# Substitutions in an antibody Fv modeled against Immunity protein 53

The target was the bacterial Immunity protein 53, with residues written without a prefix: MKNFQWLENWYESHHDGDWEHTYGIRIETIDNPGWKIEIDIAETKFENLEQIFCLIENNENDWHGIEIKNKKYTAVGDIKKLDFLIGKFRNIISTFSKKIIVAFEE

The starting Fv, with heavy (H:) and light (L:) chains each numbered sequentially, was: VH: QVQLQQSAAELARPGASVKMSCKASGYTNNIYLDHWIKQRPGQGLEWIGYIVMQFGVIEYNQKFRDKTTLTADKSSSTAYMQLSSLTSEDSAVYYCARLNLLNPRGTYWGQGTLVTVSA VL: QAVVTQESALTTSPGETVTLTCRSSTGAITDENDANWVQEKPDHLFTGLIGGTRTRVPGVPARFSGSLIGDKAALTITGAQTEDEAIYFCALDYDNRLVFGGGTKLTVL

The predicted pose of the binder on its target:
Amino acid sequence: MKNFQWLENWYESHHDGDWEHTYGIRIETIDNPGWKIEIDIAETKFENLEQIFCLIENNENDWHGIEIKNKKYTAVGDIKKLDFLIGKFRNIISTFSKKIIVAFEE
Amino acid sequence: QVQLQQSAAELARPGASVKMSCKASGYTNNIYLDHWIKQRPGQGLEWIGYIVMQFGVIEYNQKFRDKTTLTADKSSSTAYMQLSSLTSEDSAVYYCARLNLLNPRGTYWGQGTLVTVSA
Amino acid sequence: QAVVTQESALTTSPGETVTLTCRSSTGAITDENDANWVQEKPDHLFTGLIGGTRTRVPGVPARFSGSLIGDKAALTITGAQTEDEAIYFCALDYDNRLVFGGGTKLTVL
């Protein structure tokens, strides 16, 4: 619920006349039962992020999985996980927006 | 499995600096928080800060901001922590611990680096 | 600044079920705090047990489980074993910042 409002605001801040005509956000039910969320991250500052899919399954009623691949955030979870999965996307944005630059060494 | 290998123990004099490393094995394209943690004898654990190599982002506990410098070498999956202006208060074991930002399965810990500051 | 509080010590026996708790001074612990449980054995051997409140680290025995009970995070050991004698720390996540509890010394007699 609270992360859903955050997602609305994030989408509002990202439409620029071009992005929203090609990319988007998709939320649907799936046959487990559960939720699937897909968020295009192409043409964002973090489009090259990757996260290998890993299913976390504590039991039949407490599971989720998240991947980032091909410039798309894809997340699935049980019927109680919609706001949680949006929250994980929010965590990416929040963490990326912190401004301290790492001094990389070779 | 993720394994973290930390550099060898350090013996230093007051006022010096030491730099320790934490090398992760099992390279993956995941978003990790690489935390640093201090344990003094007879005391609990203190969080120092973390680095996210994938974002180039660092966050410090304010208590340690002027004491510590976090850096990384992304190509070798190695995080570094430098302690400056050493005092006896800095004698401790320092750990790195790794978390996956998105798919948390708990923490993976290095073996620790002992720092001894003696006059 | 959050203060995280744990029992200082608990005693149990082999085969018994024991529950360790973790409380935050800022209020009820939620899933947003991603409670983590870590075991310390001699000599300074730290092993992650639970993350994300409930998820076992791969390879951790099934007798370890994590949960929320009321306002607290909890680590339950179902059927404690003598090798479970250790110090157990919880850590709570506040916007990626970790706050550790003081640790619980578990004795198995």

All structures and statements about binding are predictions drawn from modeled interfaces, not measurements.

Step 1. With L:Glu32 to Asp in CDR-L1 and L:Asp95 to Ser in CDR-L3, computed binding was essentially unchanged. The shorter acid at L:32 still formed a salt bridge with Lys2, while serine gave up the salt bridge and backbone hydrogen bond to Lys98. That pairing appeared dispensable, perhaps because H:Glu59 also met Lys98. The starting sequence remained the working design.

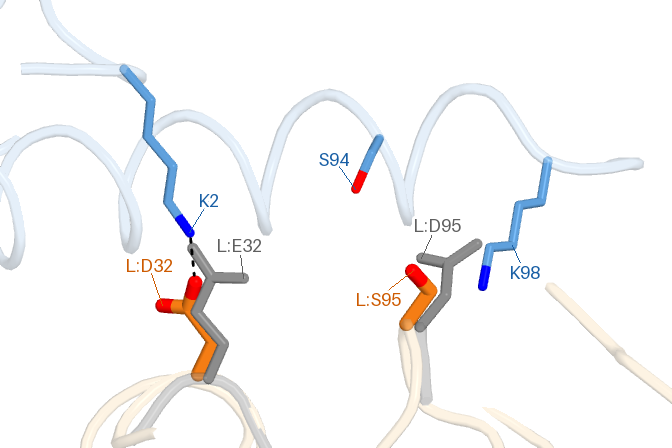
L:Asp95 to Ser and L:Glu32 to Asp near Lys2, Ser94 and Lys98, with old side chains in gray, new ones in orange and target residues in blue. The close-ups each come from a single predicted structure, whose polar contacts are dashed; only those that persist from model to model count as bonds in the text.

Step 2. H:Gly56 to Tyr in CDR-H2, H:Pro104 to Leu in CDR-H3 and L:Thr55 to Val in CDR-L2 were together predicted to bind far worse, and were discarded. No reliable complex emerged. The glycine had grazed Ile100 to Val102, the proline had brushed Ile56 and Lys88, and the threonine had packed against Ile56 and hydrogen-bonded to Asn58. Crowding, altered loop shape or the missing hydroxyl could each have contributed.

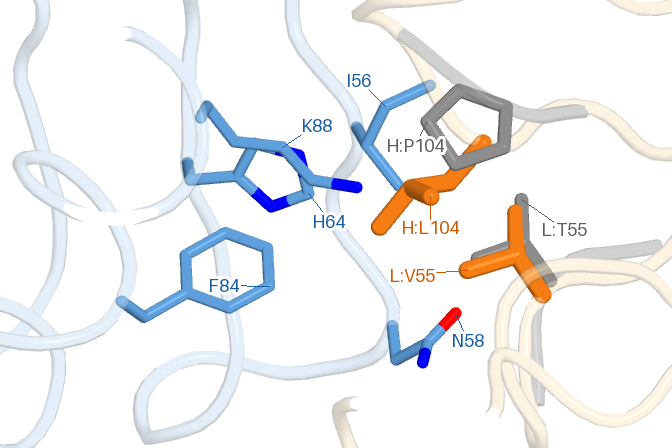
H:Pro104 to Leu and L:Thr55 to Val near Ile56, Asn58 and Lys88.

Step 3. H:Leu101 to Tyr, in CDR-H3, scored below the working design and was dropped. Leucine had only skimmed a target helix, whereas tyrosine packed against Asn91, Ile92, Thr95 and Phe96 and added hydrogen bonds. However, H:Ile31 lost its packing against Leu49, H:Phe55 against Thr95, and H:Glu59 against Lys98. The large ring may have gained its contacts by displacing its neighbors.

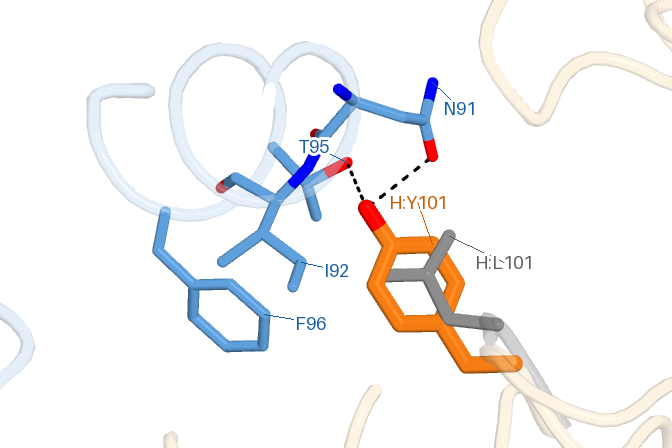
H:Leu101 to Tyr beside Asn91, Ile92, Thr95 and Phe96.

Step 4. Computed binding went up with H:Asn29 to Lys and H:Asn30 to Asp in CDR-H1, combined with L:Asp34 to Glu in CDR-L1. The lysine packed against Glu50 where asparagine had hydrogen-bonded. H:Asp30 kept the bond to the Ile52 backbone and added one to Gln51, while L:Glu34 preserved the salt bridge with Lys88. A closer polar fit to the target loop may have helped, although no substitution was tested alone. This became the working design.

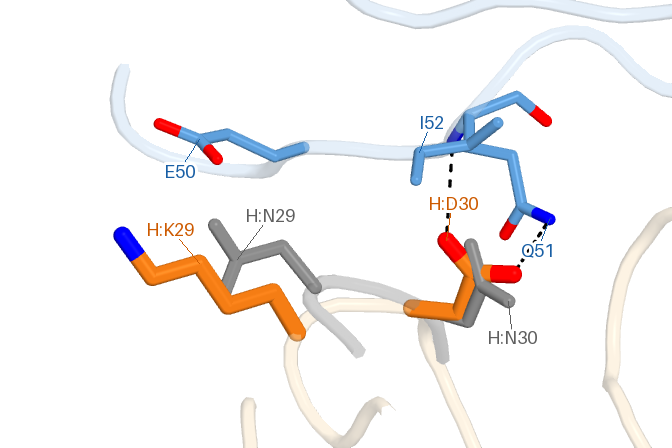
H:Asn30 to Asp and H:Asn29 to Lys beside Glu50, Gln51 and Ile52.

Step 5. H:Ile31 to Val in CDR-H1, H:Ile58 to Leu in CDR-H2 and H:Leu101 to Met scored level with the working design and were not retained. Valine kept the backbone bond to Gln51 but no longer reached Leu49. H:Leu58 still touched Ile100, though its backbone bond there and its packing against Val102 were gone. Methionine covered Asn91 and Ile92 as leucine had, adding a backbone bond to Lys88. Small losses and gains may have canceled.

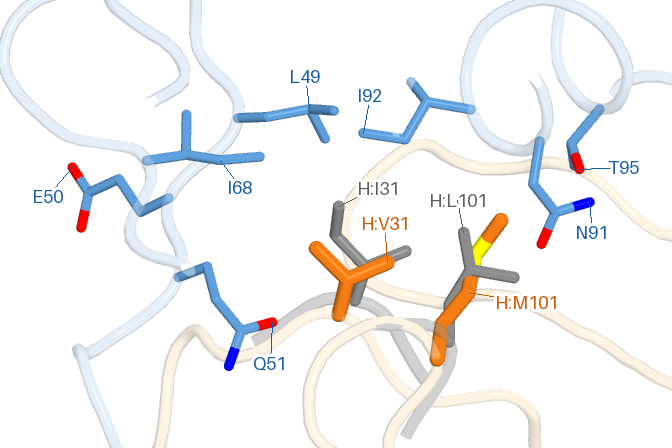
H:Leu101 to Met and H:Ile31 to Val near Leu49, Gln51, Asn91 and Ile92.

Step 6. Predicted binding held steady after H:Tyr27 to Glu in CDR-H1 and H:Arg105 to Ser in CDR-H3, so neither was kept. Neither residue at H:27 engaged the target consistently. Serine abandoned the arginine's packing against Cys54 and its bond to the Leu55 backbone. These strand contacts were either minor or offset by gains elsewhere, such as H:Thr28 against Ile52.

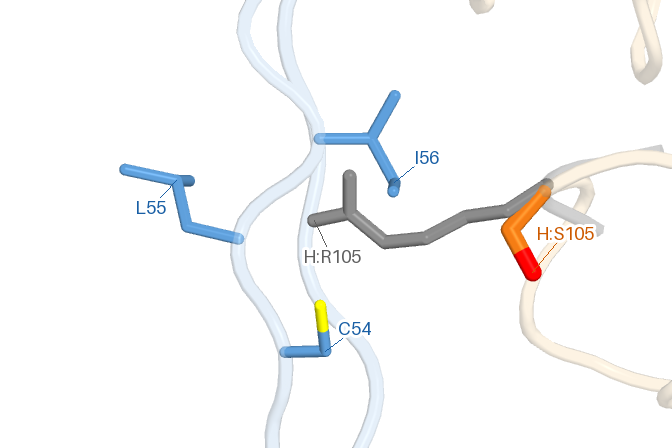
H:Arg105 to Ser beside Cys54, Leu55 and Ile56.

Step 7. H:Asp30 to Asn, together with H:Tyr50 to Glu and H:Val57 to Phe in CDR-H2, scored far below the working design and was rejected. The variant could not be placed confidently on the target. H:Asp30 had held Gln51 and Ile52, H:Tyr50 had lain loosely by Thr95 and Lys98, and H:Val57 had packed against Phe96 and Lys98. Since the starting design accommodated H:Asn30, the new charge or added bulk in CDR-H2 seemed likelier causes.

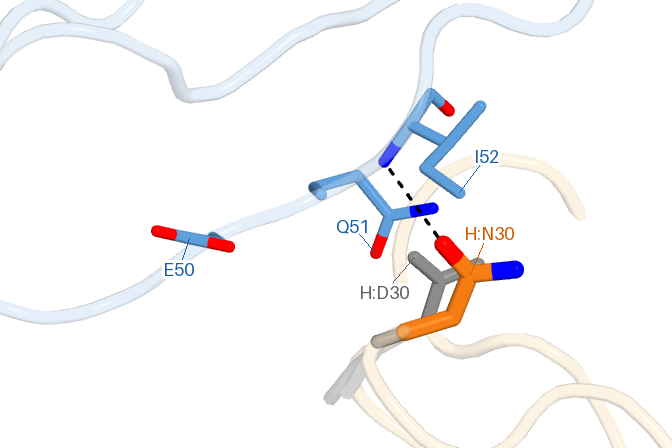
H:Asp30 to Asn beside Glu50, Gln51 and Ile52.

Step 8. A variant carrying H:Tyr50 to Arg, L:Glu32 to Asp and L:Asp95 to Leu was predicted to bind worse and was set aside. L:Asp32 again paired with Lys2, but leucine lost the polar contacts with Ser94 and Lys98, and arginine scarcely reached Thr95. Similar light-chain changes had been neutral in step 1, so a positive charge near Lys98 was a plausible, unproven cause.

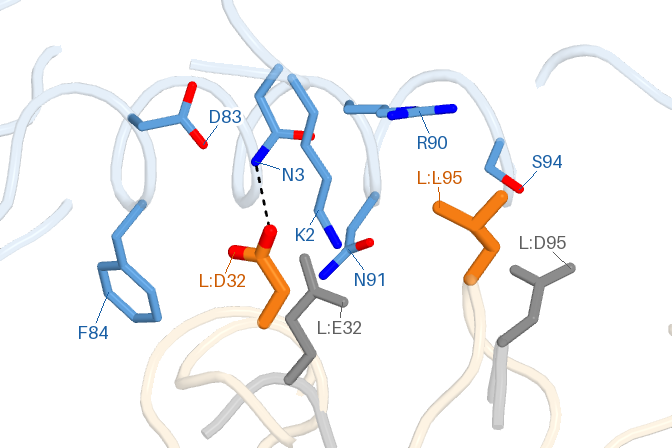
L:Glu32 to Asp and L:Asp95 to Leu near Lys2, Asn91 and Ser94.

Step 9. Computed binding went down sharply with H:Tyr50 to Asp, L:Arg54 to Lys in CDR-L2 and L:Asn96 to Ser in CDR-L3, and none was carried forward. The aspartate found a salt bridge with Lys99, and the lysine maintained the one with Asp62. Serine, however, lost the hydrogen bond to Thr95. These contacts hardly explained so large a drop, although removal of the H:Tyr50 ring was shared with steps 7 and 8.

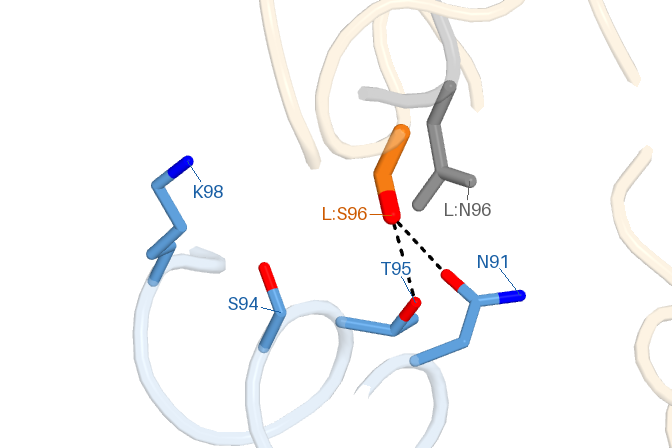
L:Asn96 to Ser near Asn91, Ser94, Thr95 and Lys98.

Step 10. H:Phe55 to Tyr, in CDR-H2, was predicted to bind better and entered the working design. The ring still packed against Leu49 and Phe96, though no longer against Thr95, and its new hydroxyl bonded to the Glu50 backbone. As the only substitution, it accounted for the gain. Tyrosine probably suited this site because a hydrophobic patch lay beside an accessible loop backbone.

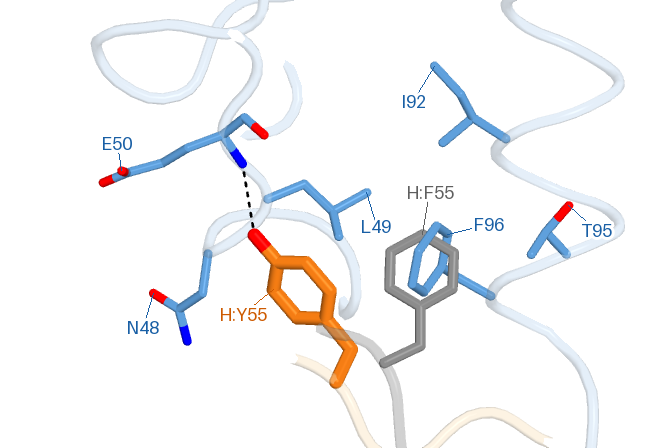
H:Phe55 to Tyr among Leu49, Glu50, Thr95 and Phe96.

Step 11. H:Glu59 to Asp in CDR-H2, with H:Arg105 to Ser and L:Glu32 to Asp, left computed binding about the same, and the working design stood. The shorter acid at H:59 no longer reached Lys98, and serine again released the strand at Leu55 and Ile56. L:Asp32 paired with Lys2, whereas the glutamate had bonded to Asn3 and sat near the like-charged Asp83. Better electrostatics there may have balanced the losses.

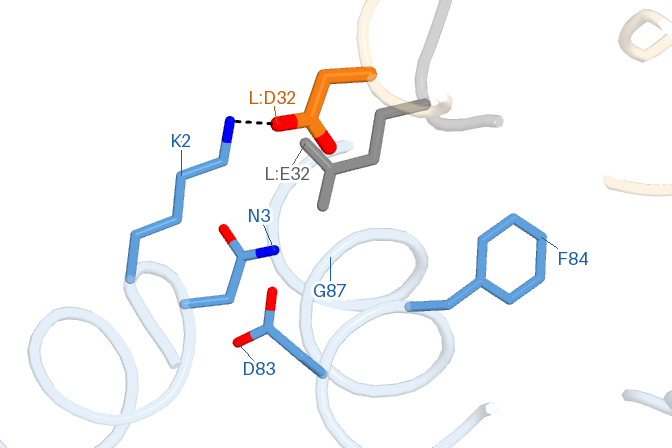
L:Glu32 to Asp near Lys2, Asn3 and Asp83.

Step 12. The pair H:Thr107 to Gln in CDR-H3 and L:Arg54 to Ser scored above the working design and replaced it. H:107 made no lasting contact before or after. At L:54, a salt bridge with Asp62 gave way to a hydrogen bond with Asn58. CDR-H3 also shifted its contacts: H:Asn100 bonded to Gln51 and H:Pro104 packed against Ile56, while H:Asn103 released Ile56 and Ile66. Similar shifts had brought no gain in step 11, so the cause remained uncertain.

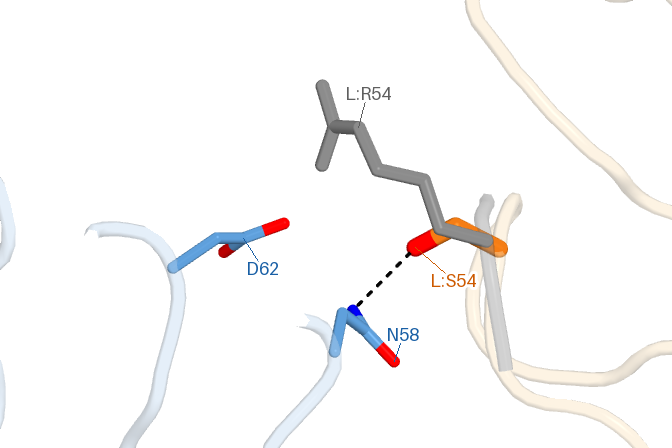
L:Arg54 to Ser near Asn58 and Asp62.

Step 13. H:Asn100 to Asp, in CDR-H3, made little difference to predicted binding and was not adopted. Aspartate, which lacks the amide's donor group, lost the hydrogen bond to Gln51, and H:Asp30 lost its bond to the Ile52 backbone. H:Ile31 gained packing against Glu50. Neither lost bond appeared essential.

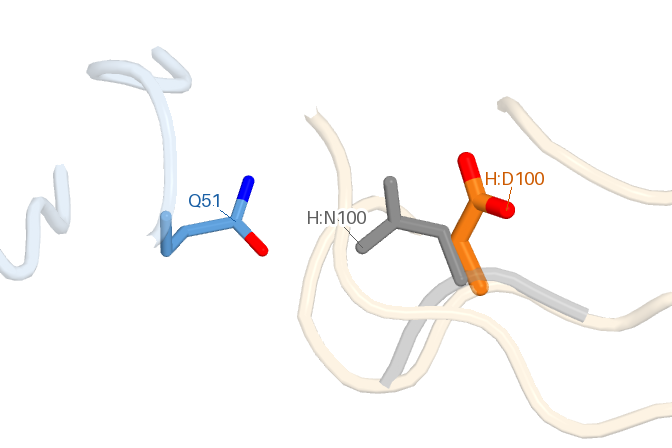
H:Asn100 to Asp beside Gln51.

Step 14. Computed binding went down with H:Ile31 to Met, so isoleucine stayed. Methionine reached Leu49 and Ile92 as well as Phe96, but the backbone bond from H:31 to Gln51 disappeared, as did the bond from H:Asn100. Valine had preserved that backbone bond in step 5, suggesting that a compact, β-branched residue positioned the loop better than a long, flexible one.

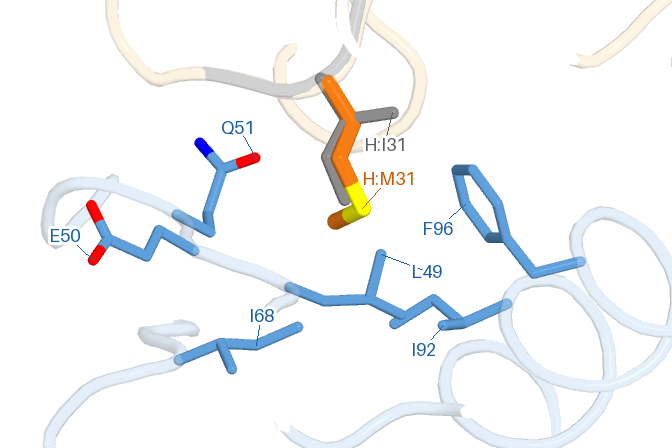
H:Ile31 to Met among Leu49, Gln51, Ile92 and Phe96.

Step 15. L:Ser54 to Ala and L:Asp95 to Tyr scored on a par with the working design, which was retained. Both exchanged hydrogen bonds for packing: alanine rested against Asn58, and tyrosine lay against Asn91 where aspartate had bonded to Asn91 and Ser94. L:Thr55 took up a bond to Asn58, possibly standing in for the serine hydroxyl.

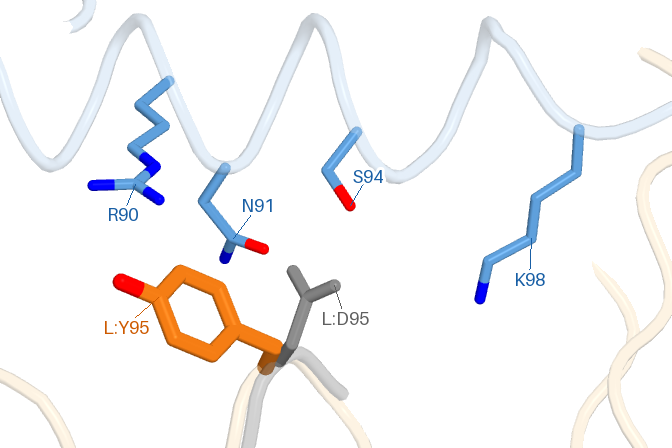
L:Asp95 to Tyr near Arg90, Asn91, Ser94 and Lys98.

Step 16. No appreciable change in computed binding followed H:Tyr32 to Phe in CDR-H1, L:Ile29 to Val in CDR-L1 and L:Asp93 to Asn in CDR-L3. None of these positions touched the target consistently in either form, which probably explained why such conservative substitutions had little effect. They were not kept.

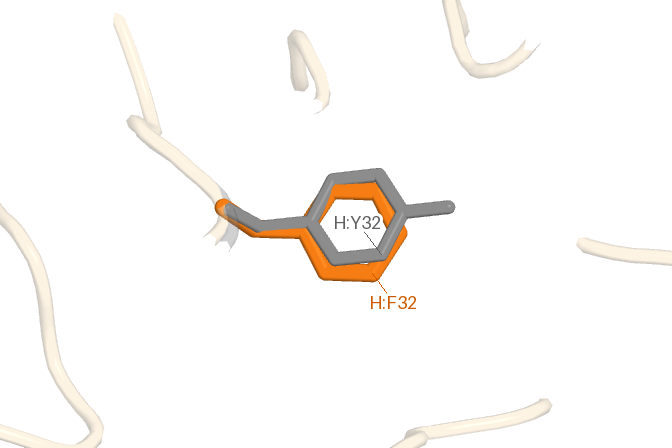
H:Tyr32 to Phe, with no target residue near enough to be drawn.

Step 17. L:Asp95 to Asn was predicted to bind about as well as the working design, which stayed in place. The amide only brushed Asn91, giving up the hydrogen bonds to Asn91 and Ser94. Tested alone, it suggested that neither the charge nor those bonds contributed much.

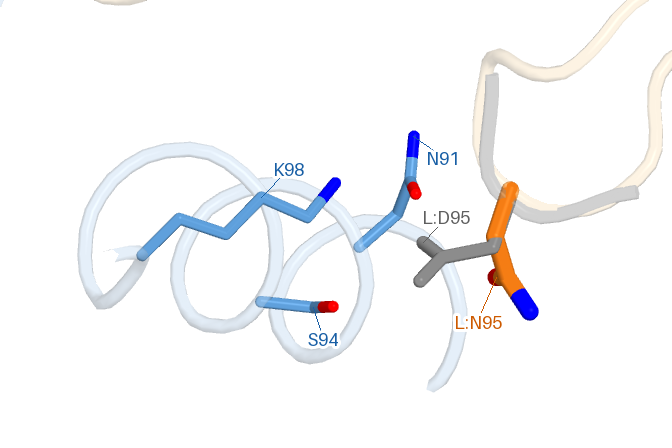
L:Asp95 to Asn near Asn91, Ser94 and Lys98.

Step 18. H:Glu59 to Ser with H:Asn100 to Ser scored far below the working design and was discarded. The Fv adopted a different pose, in which H:Ser59 bonded to the Asn48 backbone instead of pairing with Lys98, and H:Ser100 had no stable partner. The original Lys98 and Gln51 contacts had been lost separately without penalty in steps 11 and 13. Losing both, or removing the negative charge at H:59 altogether, may have unsettled the orientation.

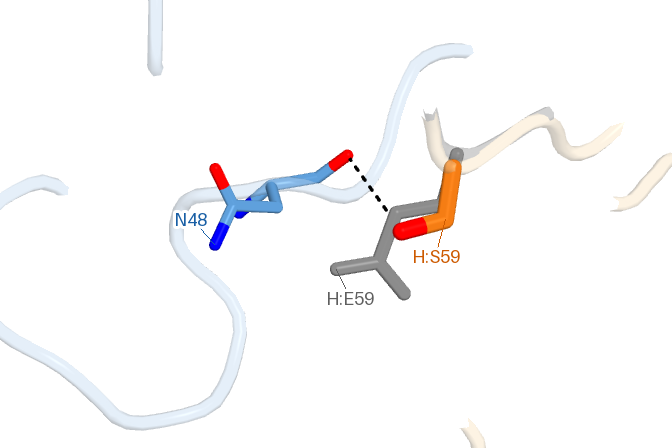
H:Glu59 to Ser near Asn48, with the old binder laid onto the new pose.

The best design came from step 12 and carried H:Lys29, H:Asp30, H:Tyr55, H:Gln107, L:Glu34 and L:Ser54. It had a confidently modeled interface and was predicted to bind far better than the start: VH: QVQLQQSAAELARPGASVKMSCKASGYTKDIYLDHWIKQRPGQGLEWIGYIVMQYGVIEYNQKFRDKTTLTADKSSSTAYMQLSSLTSEDSAVYYCARLNLLNPRGQYWGQGTLVTVSA VL: QAVVTQESALTTSPGETVTLTCRSSTGAITDENEANWVQEKPDHLFTGLIGGTSTRVPGVPARFSGSLIGDKAALTITGAQTEDEAIYFCALDYDNRLVFGGGTKLTVL

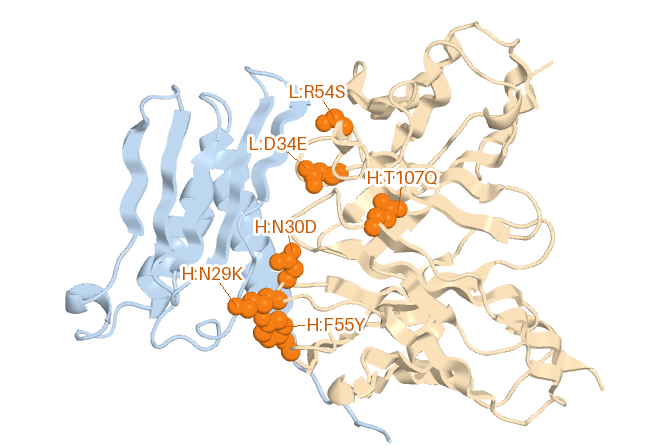
The final complex, with the target in pale blue, the binder in pale orange and side chains that differ from the start as orange spheres.

Against this target, the predictions favored hydrophobic packing edged by hydrogen bonds. The clearest preference was tyrosine at H:55, covering Leu49 and Phe96 while bonding to the Glu50 backbone. Aspartate at H:30 and a β-branched residue at H:31 held the loop at Gln51 and Ile52. Aliphatic side chains at H:57, H:101 and H:102 covered Phe96, Ile92 and Ile66. Acids at H:59, L:32 and L:34 faced Lys98, Lys2 and Lys88, and a small residue sufficed at L:54 beside Asn58. Heavy-chain framework residues, including H:Lys19 and H:Thr71 to H:Lys74, met Ala103 to Glu105, although they were never varied. L:95 and H:105 tolerated the loss of their contacts.

The predictions disfavored tyrosine at H:101 and methionine at H:31, despite their added packing. Evidence from combined substitutions also argued, less firmly, against a charge in place of H:Tyr50, added bulk at H:56 or H:57, and serine at both H:59 and H:100.